Side-chain replacements in a minibinder against FAM136A

A phenylalanine stands out on the helical binding surface of Protein FAM136A from Panheteroptera, offering an aromatic ring among polar neighbours. The binder set against this surface is a minibinder of 94 residues. All structures and binding effects described here are computed, not measured.

Target sequence: MVDAQARKAEDAMKKLINEVDLQYLRKIQANMHRCAARCCDSTTDSMEQVHNCVQKCSITLKEAEAIVQNEFNSTQDRFQRCVMECNDTVRDRIGAAPTESEMLKHQNDFESCASKCVDKHVALLPTMMKRMKELLASKQQSSALYYPS

Starting binder: MSLLLSIIIEFMPVLILIQMMPPFPLSEDELERRIKYLEKAAKKFEKFIKDVEDDDDDDDDDEEKELKFAKSQLKKINSALKTFKKRLKKAKKK

Modelled complex:
């Protein structure tokens, strides 16, 4: 039962990352490649200078990817702690010799608790998306203007 | 896009739920389902780790962080696999 809710959360996360990619990450990556191509157009720089120029072109994309990675990691850590608390609470309530009826109740208690964790996780996705959009929009503007010397 | 991010999105949060050892018994079918899912996830993380480690050894900070995360996740997955496989073997002996 809770697995179906978790799969819905995964689907929502997949849609979110595709939107972030289309609106921000892919555009920043395209700017990185244009920057690198300009580095390679030099006829006066040494091979080492061109290599360093190309490497500098990736800085904004790496920062943008880190922003996305950090948001996903933070959200998943909170979800994991929520589910771990559910598991620990149920474990503390199980006696030495539970009946089948008592064990079924404990299983239902865990699934109800974990379902609330999933709902909380899904409810936070719009806030996470808004924060990522704000941070990535700033990086997208910087990426369009960036030109290493 | 980072390959690690793709793996994370594909498996989390279901991975978080199914790698935990619940305090209640699991059926043989549920143990087999969890083992199959965890093996699929482990292969994805193993391939990522191998691909990154086979690449040029100029370690940058971003690749090092991704490797550390992937190895940590794989360790958790393998620990869960070991436990679930033990339980499945015990359940089949009944």
């Amino acid at each position: 039962m809770v697995d179906a809710q978790a799969r819905k959360a995964e689907d929502a996360m997949k849609k979110l990352i595709n939107e972030v990619d289309l609106q921000y990450l892919r555009k920043i990556q395209a700017n990185m490649h244009r920057c690198a191509a300009r580095c390679c157009d030099s006829t006066t720089d040494s091979m080492e200078q061109v290599h360093n120029c190309v490497q500098k072109c990736s800085i904004t994309l790496k920062e943008a990817e880190a922003i996305v990675q950090n948001e996903f990691n933070s959200t998943q850590d909170r979800f994991q702690r929520c589910v771990m608390e559910c598991n620990d609470t149920v474990r503390d309530r199980i006696g030495a010799a539970p009946t089948e009826s008592e064990m079924l109740k404990h299983q239902n208690d865990f699934e109800s608790c974990a379902s609330k964790c999933v709902d909380k996780h899904v409810a936070l996705l719009p806030t996470m998306m808004k924060r990522m959009k704000e941070l990535l929009a700033s990086k997208q503007q910087s990426s369009a203007l960036y030109y290493p010397s | 896009m980072s390959l690690l991010l793709s793996i994370i999105i594909e498996f989390m949060p279901v991975l978080i739920l199914i790698q935990m050892m619940p305090p209640f018994p699991l059926s043989e079918d549920e143990l087999e389902r969890r083992i199959k899912y965890l093996e699929k996830a482990a292969k994805k993380f193993e391939k990522f780790i191998k691909d990154v480690e086979d690449d040029d050894d100029d370690d940058d900070d971003d690749e090092e962080k991704e490797l550390k995360f992937a190895k940590s996740q794989l360790k958790k997955i393998n620990s869960a696999l070991k436990t679930f496989k033990k339980r499945l073997k015990k359940a089949k002996k009944k």

The ring is target F72, which meets L5 and I9 of the binder's first helix. Further along, binder I16, L17 and M20 cover the patch around target F79 and V83, and the following loop reaches target M103 and F110. Each variant is built on the current lead, initially this starting design.

1. Replacing F with T at position 24 diminishes predicted affinity versus the current lead. In the binder's loop, F24 lies against target M103, Q107 and F110, whereas threonine reaches only Q107, with a hydrogen bond. Backbone hydrogen bonds from binder M21 to target N87 and R91 also disappear, so the cost may include a reseated loop.

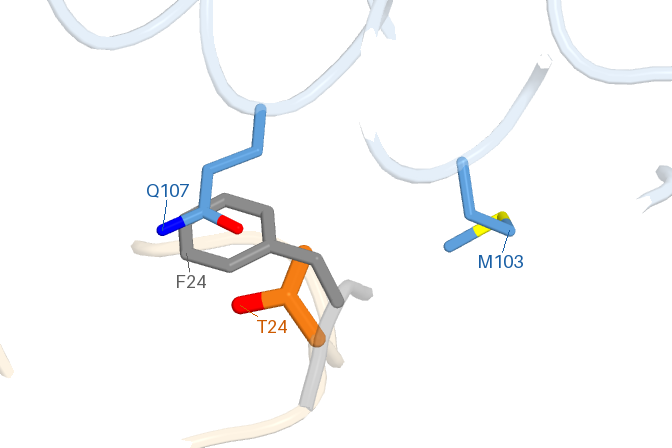
F to T at position 24 near target M103 and Q107, with the old binder laid onto the new pose, the old side chain gray, the new orange and target residues blue. In every panel, a dashed line is a polar contact in that particular model; the text counts only contacts that most of the models share.

2. The predicted effect of V to K at position 14, P to L at position 25 and F to Q at position 69 is favorable. On the first helix, binder K14 trades contact with target E10 for a salt bridge to D3. The loop leucine extends from target M103 to I94 and H106, and the third-helix glutamine hydrogen-bonds to target N73. All three are carried forward, though none can be credited alone.

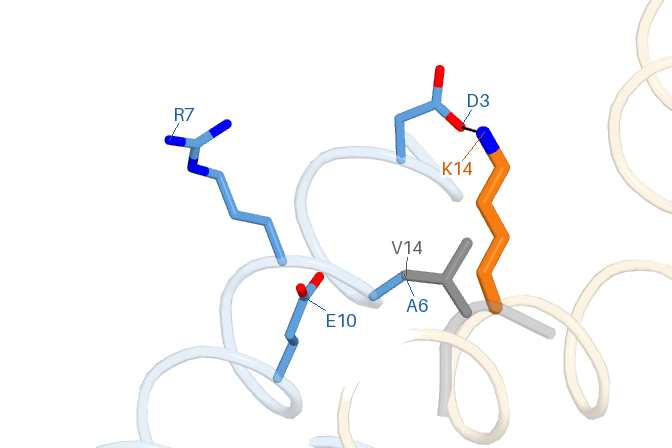
V to K at position 14, with target D3, A6, R7 and E10.

3. If L to Q at position 5 goes ahead, the current lead is expected to remain the better binder. This first-helix side chain leaves target I17 and F72 for target Q69. A polar amide probably covers that hydrophobic patch less well than leucine.

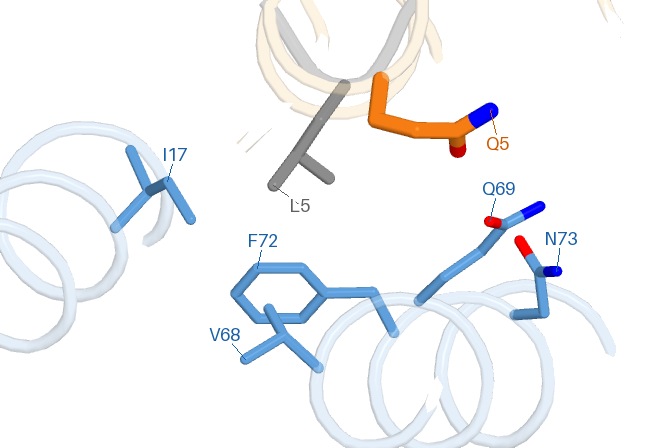
L to Q at position 5, with target I17, Q69 and F72.

4. The variant with I to V at position 9 is modelled to engage the target about as strongly as the current lead, which stays. Valine, on the first helix, keeps target M13, K14 and F72 but no longer reaches I17, a contact that appears dispensable here.

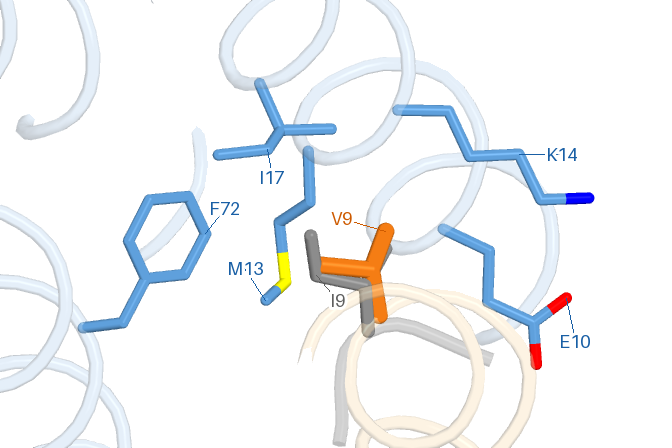
I to V at position 9, with target M13, K14, I17 and F72.

5. With I to Y at position 9, M to K at position 20 and M to G at position 21, predicted affinity falls below the current lead's. Tyrosine hydrogen-bonds to target N73 but leaves M13 and K14, lysine gives up target V83 and F110, and glycine loses most of methionine's contact with target Q107, F110 and E111. Reduced nonpolar coverage is a plausible shared cause.

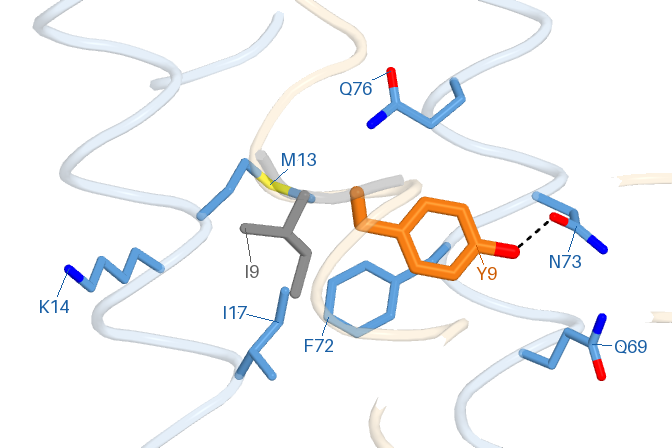
I to Y at position 9, with target I17, F72, N73 and Q76.

6. The computed effect of E to Q at position 66 is neutral, leaving the current lead in place. This third-helix glutamate only grazes target Q69, and glutamine makes no lasting contact, so the charge seems to matter little.

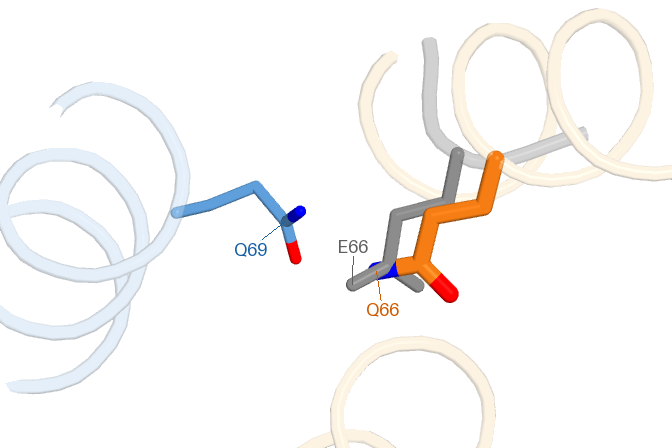
E to Q at position 66, with target Q69.

7. If I to R at position 16 is adopted, the current lead is predicted to be the better binder by far. Isoleucine rests on target F79, Q80 and V83, while arginine finds no stable partner. The pose shifts, and binder L5 loses target F72 as binder K14 loses its salt bridge. A long, charged side chain apparently cannot settle on this largely nonpolar patch.

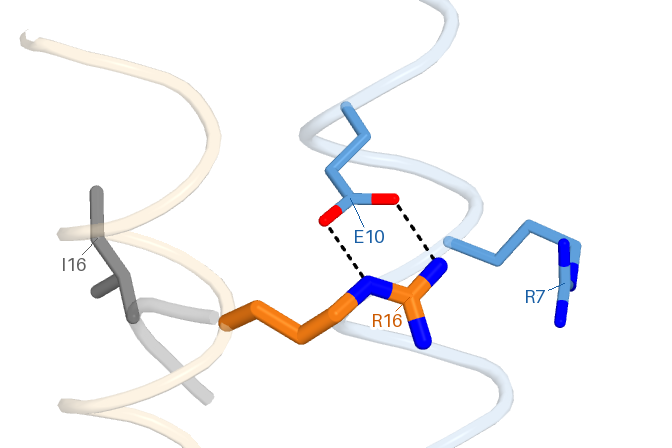
I to R at position 16, with target R7 and E10 and the old binder laid onto the new pose.

8. The variant with M to Y at position 20 is predicted to engage the target more strongly than the current lead, and succeeds it. At the end of the first helix, tyrosine keeps target Q80, V83 and M84 and adds a hydrogen bond to Q80, although contacts with F110 and N87 lapse. A ring bearing a hydroxyl may suit this mixed polar and nonpolar surface.

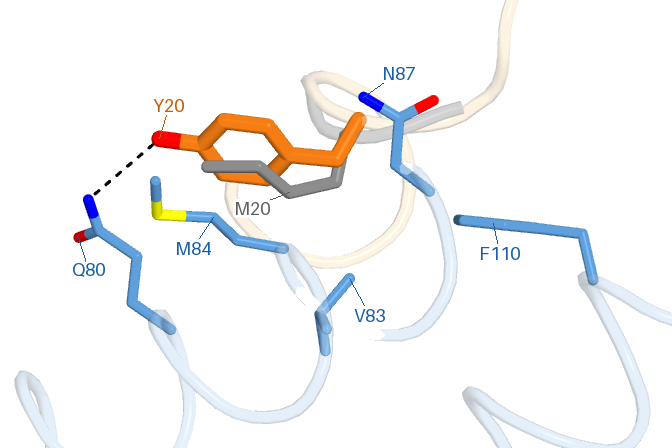
M to Y at position 20, with target Q80, V83 and M84.

9. With F to E at position 24, predicted affinity is retained, and the current lead stands. By now the phenylalanine touches only target I94, and glutamate substitutes a salt bridge to target R91. That compensation, or the ring's reduced role, may explain the contrast with the earlier threonine.

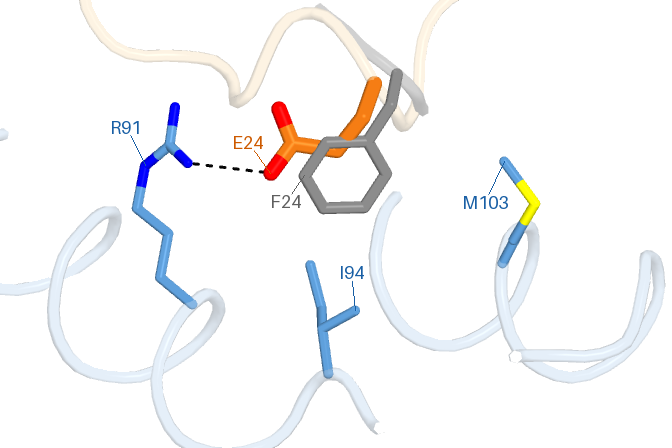
F to E at position 24, with target R91, I94 and M103.

10. The modelled effect of E to Q at position 30, D to L at position 62 and Q to F at position 73 is neutral, and none is kept. Binder Q30, on the second helix, gains a hydrogen bond to target Q107 without evident benefit. On the third helix, position 62 still only brushes target K62, and position 73 loses a faint contact with target Q80.

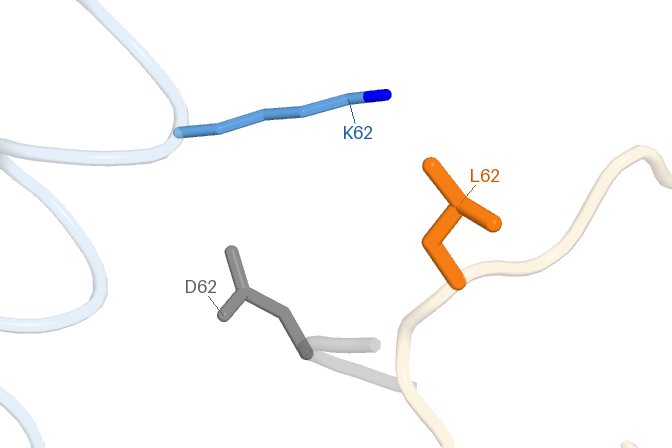
D to L at position 62, with target K62 and the old binder laid onto the new pose.

11. If R to N at position 34 goes ahead, the current lead is expected to be matched, so it stays. The second-helix arginine skims target V2 and asparagine has no regular partner, suggesting that little is at stake.

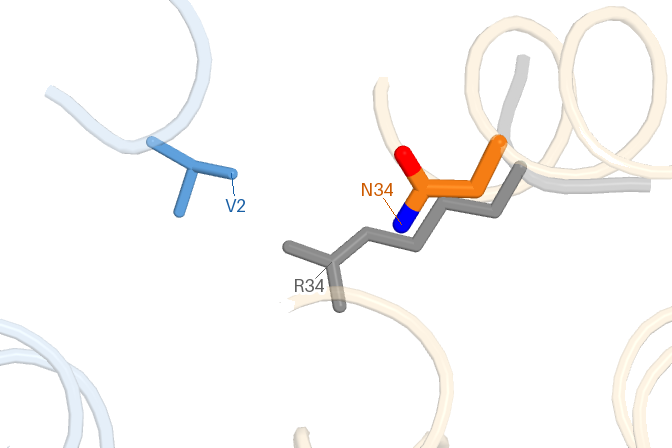
R to N at position 34, with target V2.

12. The variant with L to T at position 4, L to P at position 17 and M to G at position 21 is predicted to engage the target far less strongly than the current lead. No reliable pose emerges, so its contacts cannot be read. Beforehand, binder L4 is peripheral, L17 meets target V2, Q5, A6, F79 and V118, and binder M21 meets target Q107 and F110. Proline could both remove packing and distort the helix, but its effect is not isolated.

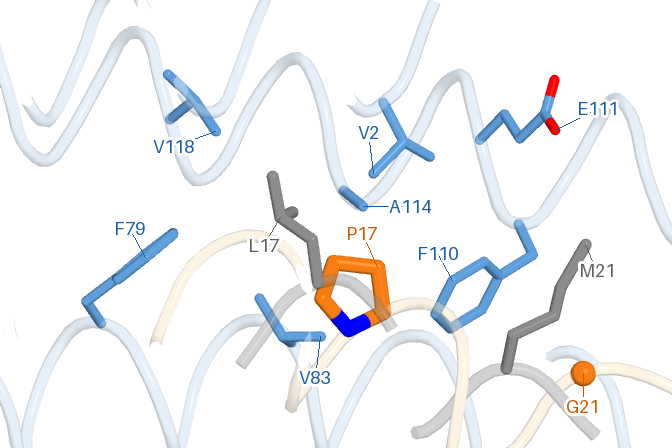
L to P at position 17 and M to G at position 21, laid onto the earlier pose, with target V2, F79, F110 and V118.

13. With I to Q at position 8, predicted affinity improves over the current lead, and the replacement is carried forward. This first-helix position exchanges contact with target Q76 for a hydrogen bond to target Q69 and packing against F72, which binder M12 now also touches. Glutamine seems well suited to the ring's polar border.

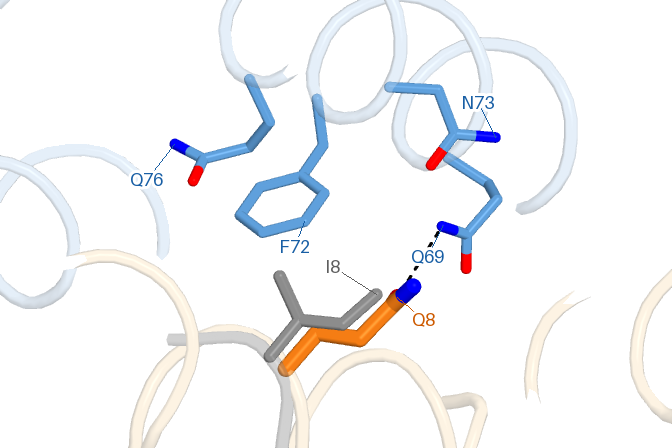
I to Q at position 8, with target Q69, F72 and Q76.

14. The predicted effect of L to I at position 17 is neutral, and leucine stays. Isoleucine holds target F79 while exchanging V2, A6, V83 and V118 for F110 and A114. This hydrophobic region appears to accept either shape.

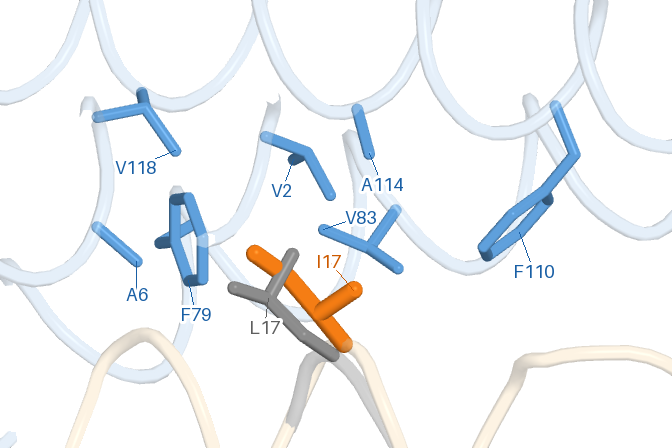
L to I at position 17, with target F79, F110, A114 and V118.

15. If Q to F at position 73 is made alone, the current lead is expected to be equalled, and it remains in place. Glutamine has no persistent contact and phenylalanine only grazes target Q76, consistent with a peripheral position.

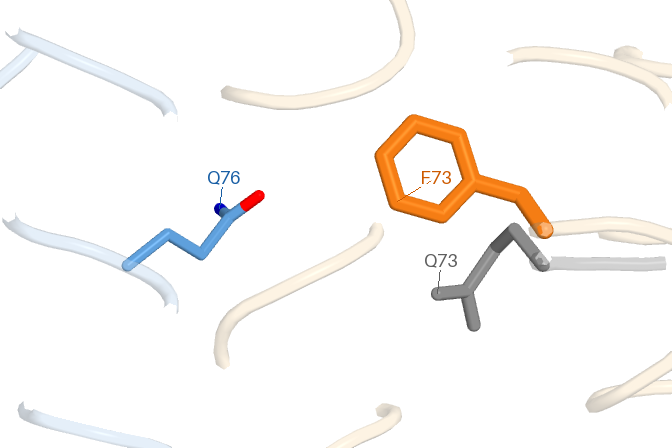
Q to F at position 73, with target Q76.

16. The variant with P to I at position 13, Y to I at position 20 and R to N at position 33 is computed to engage the target less strongly than the current lead. On the first helix, proline touches target A9 and E10, whereas isoleucine spreads across A6, E10, M13, F79 and H121. However, position 20 loses its hydrogen bonds to target Q80 and N87, and binder K14 loses its salt bridge, which may outweigh the added packing. Position 33 has no settled contact in either form.

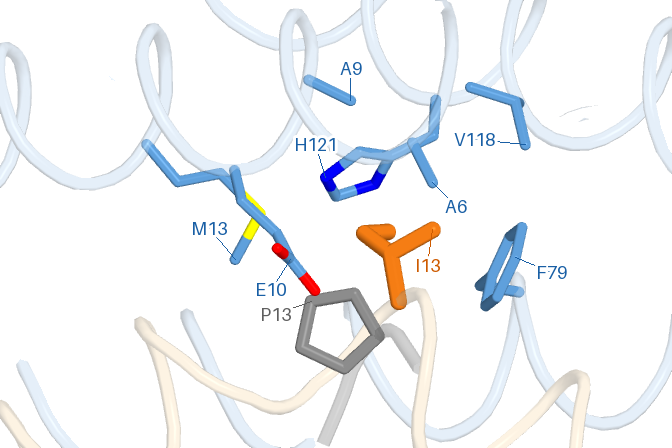
P to I at position 13, with target A6, E10, M13, F79 and H121.

17. With L to H at position 5, I to V at position 16 and L to A at position 17, predicted affinity drops far below the current lead's. Histidine loses target F72, alanine retains only traces of leucine's contacts, and the pose shifts. Valine still meets target F79, Q80 and V83, which points to the other replacements without proving either responsible.

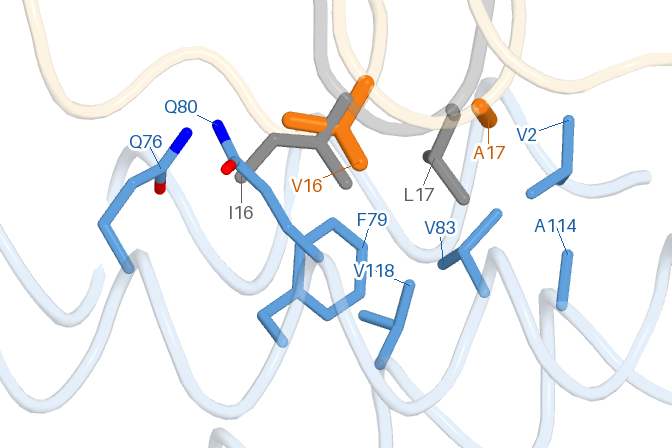
L to A at position 17 and I to V at position 16, with target V2, F79, Q80 and V83.

The best design overall is variant 13, which carries Q8, K14, Y20, L25 and Q69. It is predicted to bind far better than the starting design, through a confidently modelled interface.

Final binder: MSLLLSIQIEFMPKLILIQYMPPFLLSEDELERRIKYLEKAAKKFEKFIKDVEDDDDDDDDDEEKELKQAKSQLKKINSALKTFKKRLKKAKKK

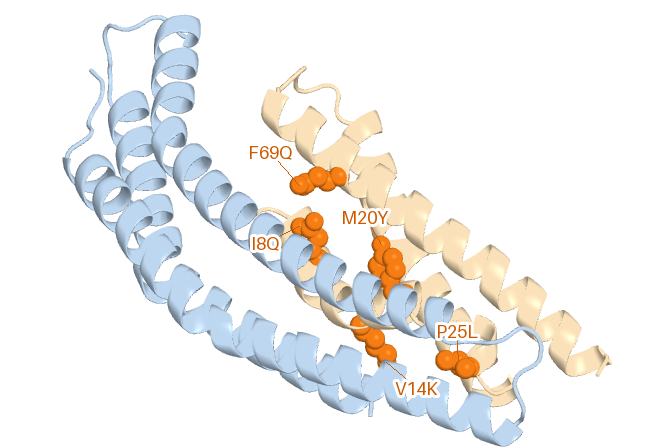
The final complex, with the target pale blue, the binder pale orange and side chains that differ from the start as orange spheres.

The predictions favor a binder whose first helix presents a nonpolar face. Binder L5 and I9 cover target F72, while binder I16 and L17 cover target F79 and V83; valine is tolerated at position 9 and isoleucine at 17. Around this core they favor hydrogen-bonding side chains, with glutamine at 8 facing target Q69 and tyrosine at 20 facing target Q80. Lysine at 14 near target D3, leucine at 25 near target M103 and glutamine at 69 are supported only as a group.

The predictions argue against glutamine at 5, arginine at 16 and, in the starting loop, threonine at 24. Combined replacements also counsel against proline or alanine at 17 and glycine at 21, where nonpolar bulk appears worth preserving.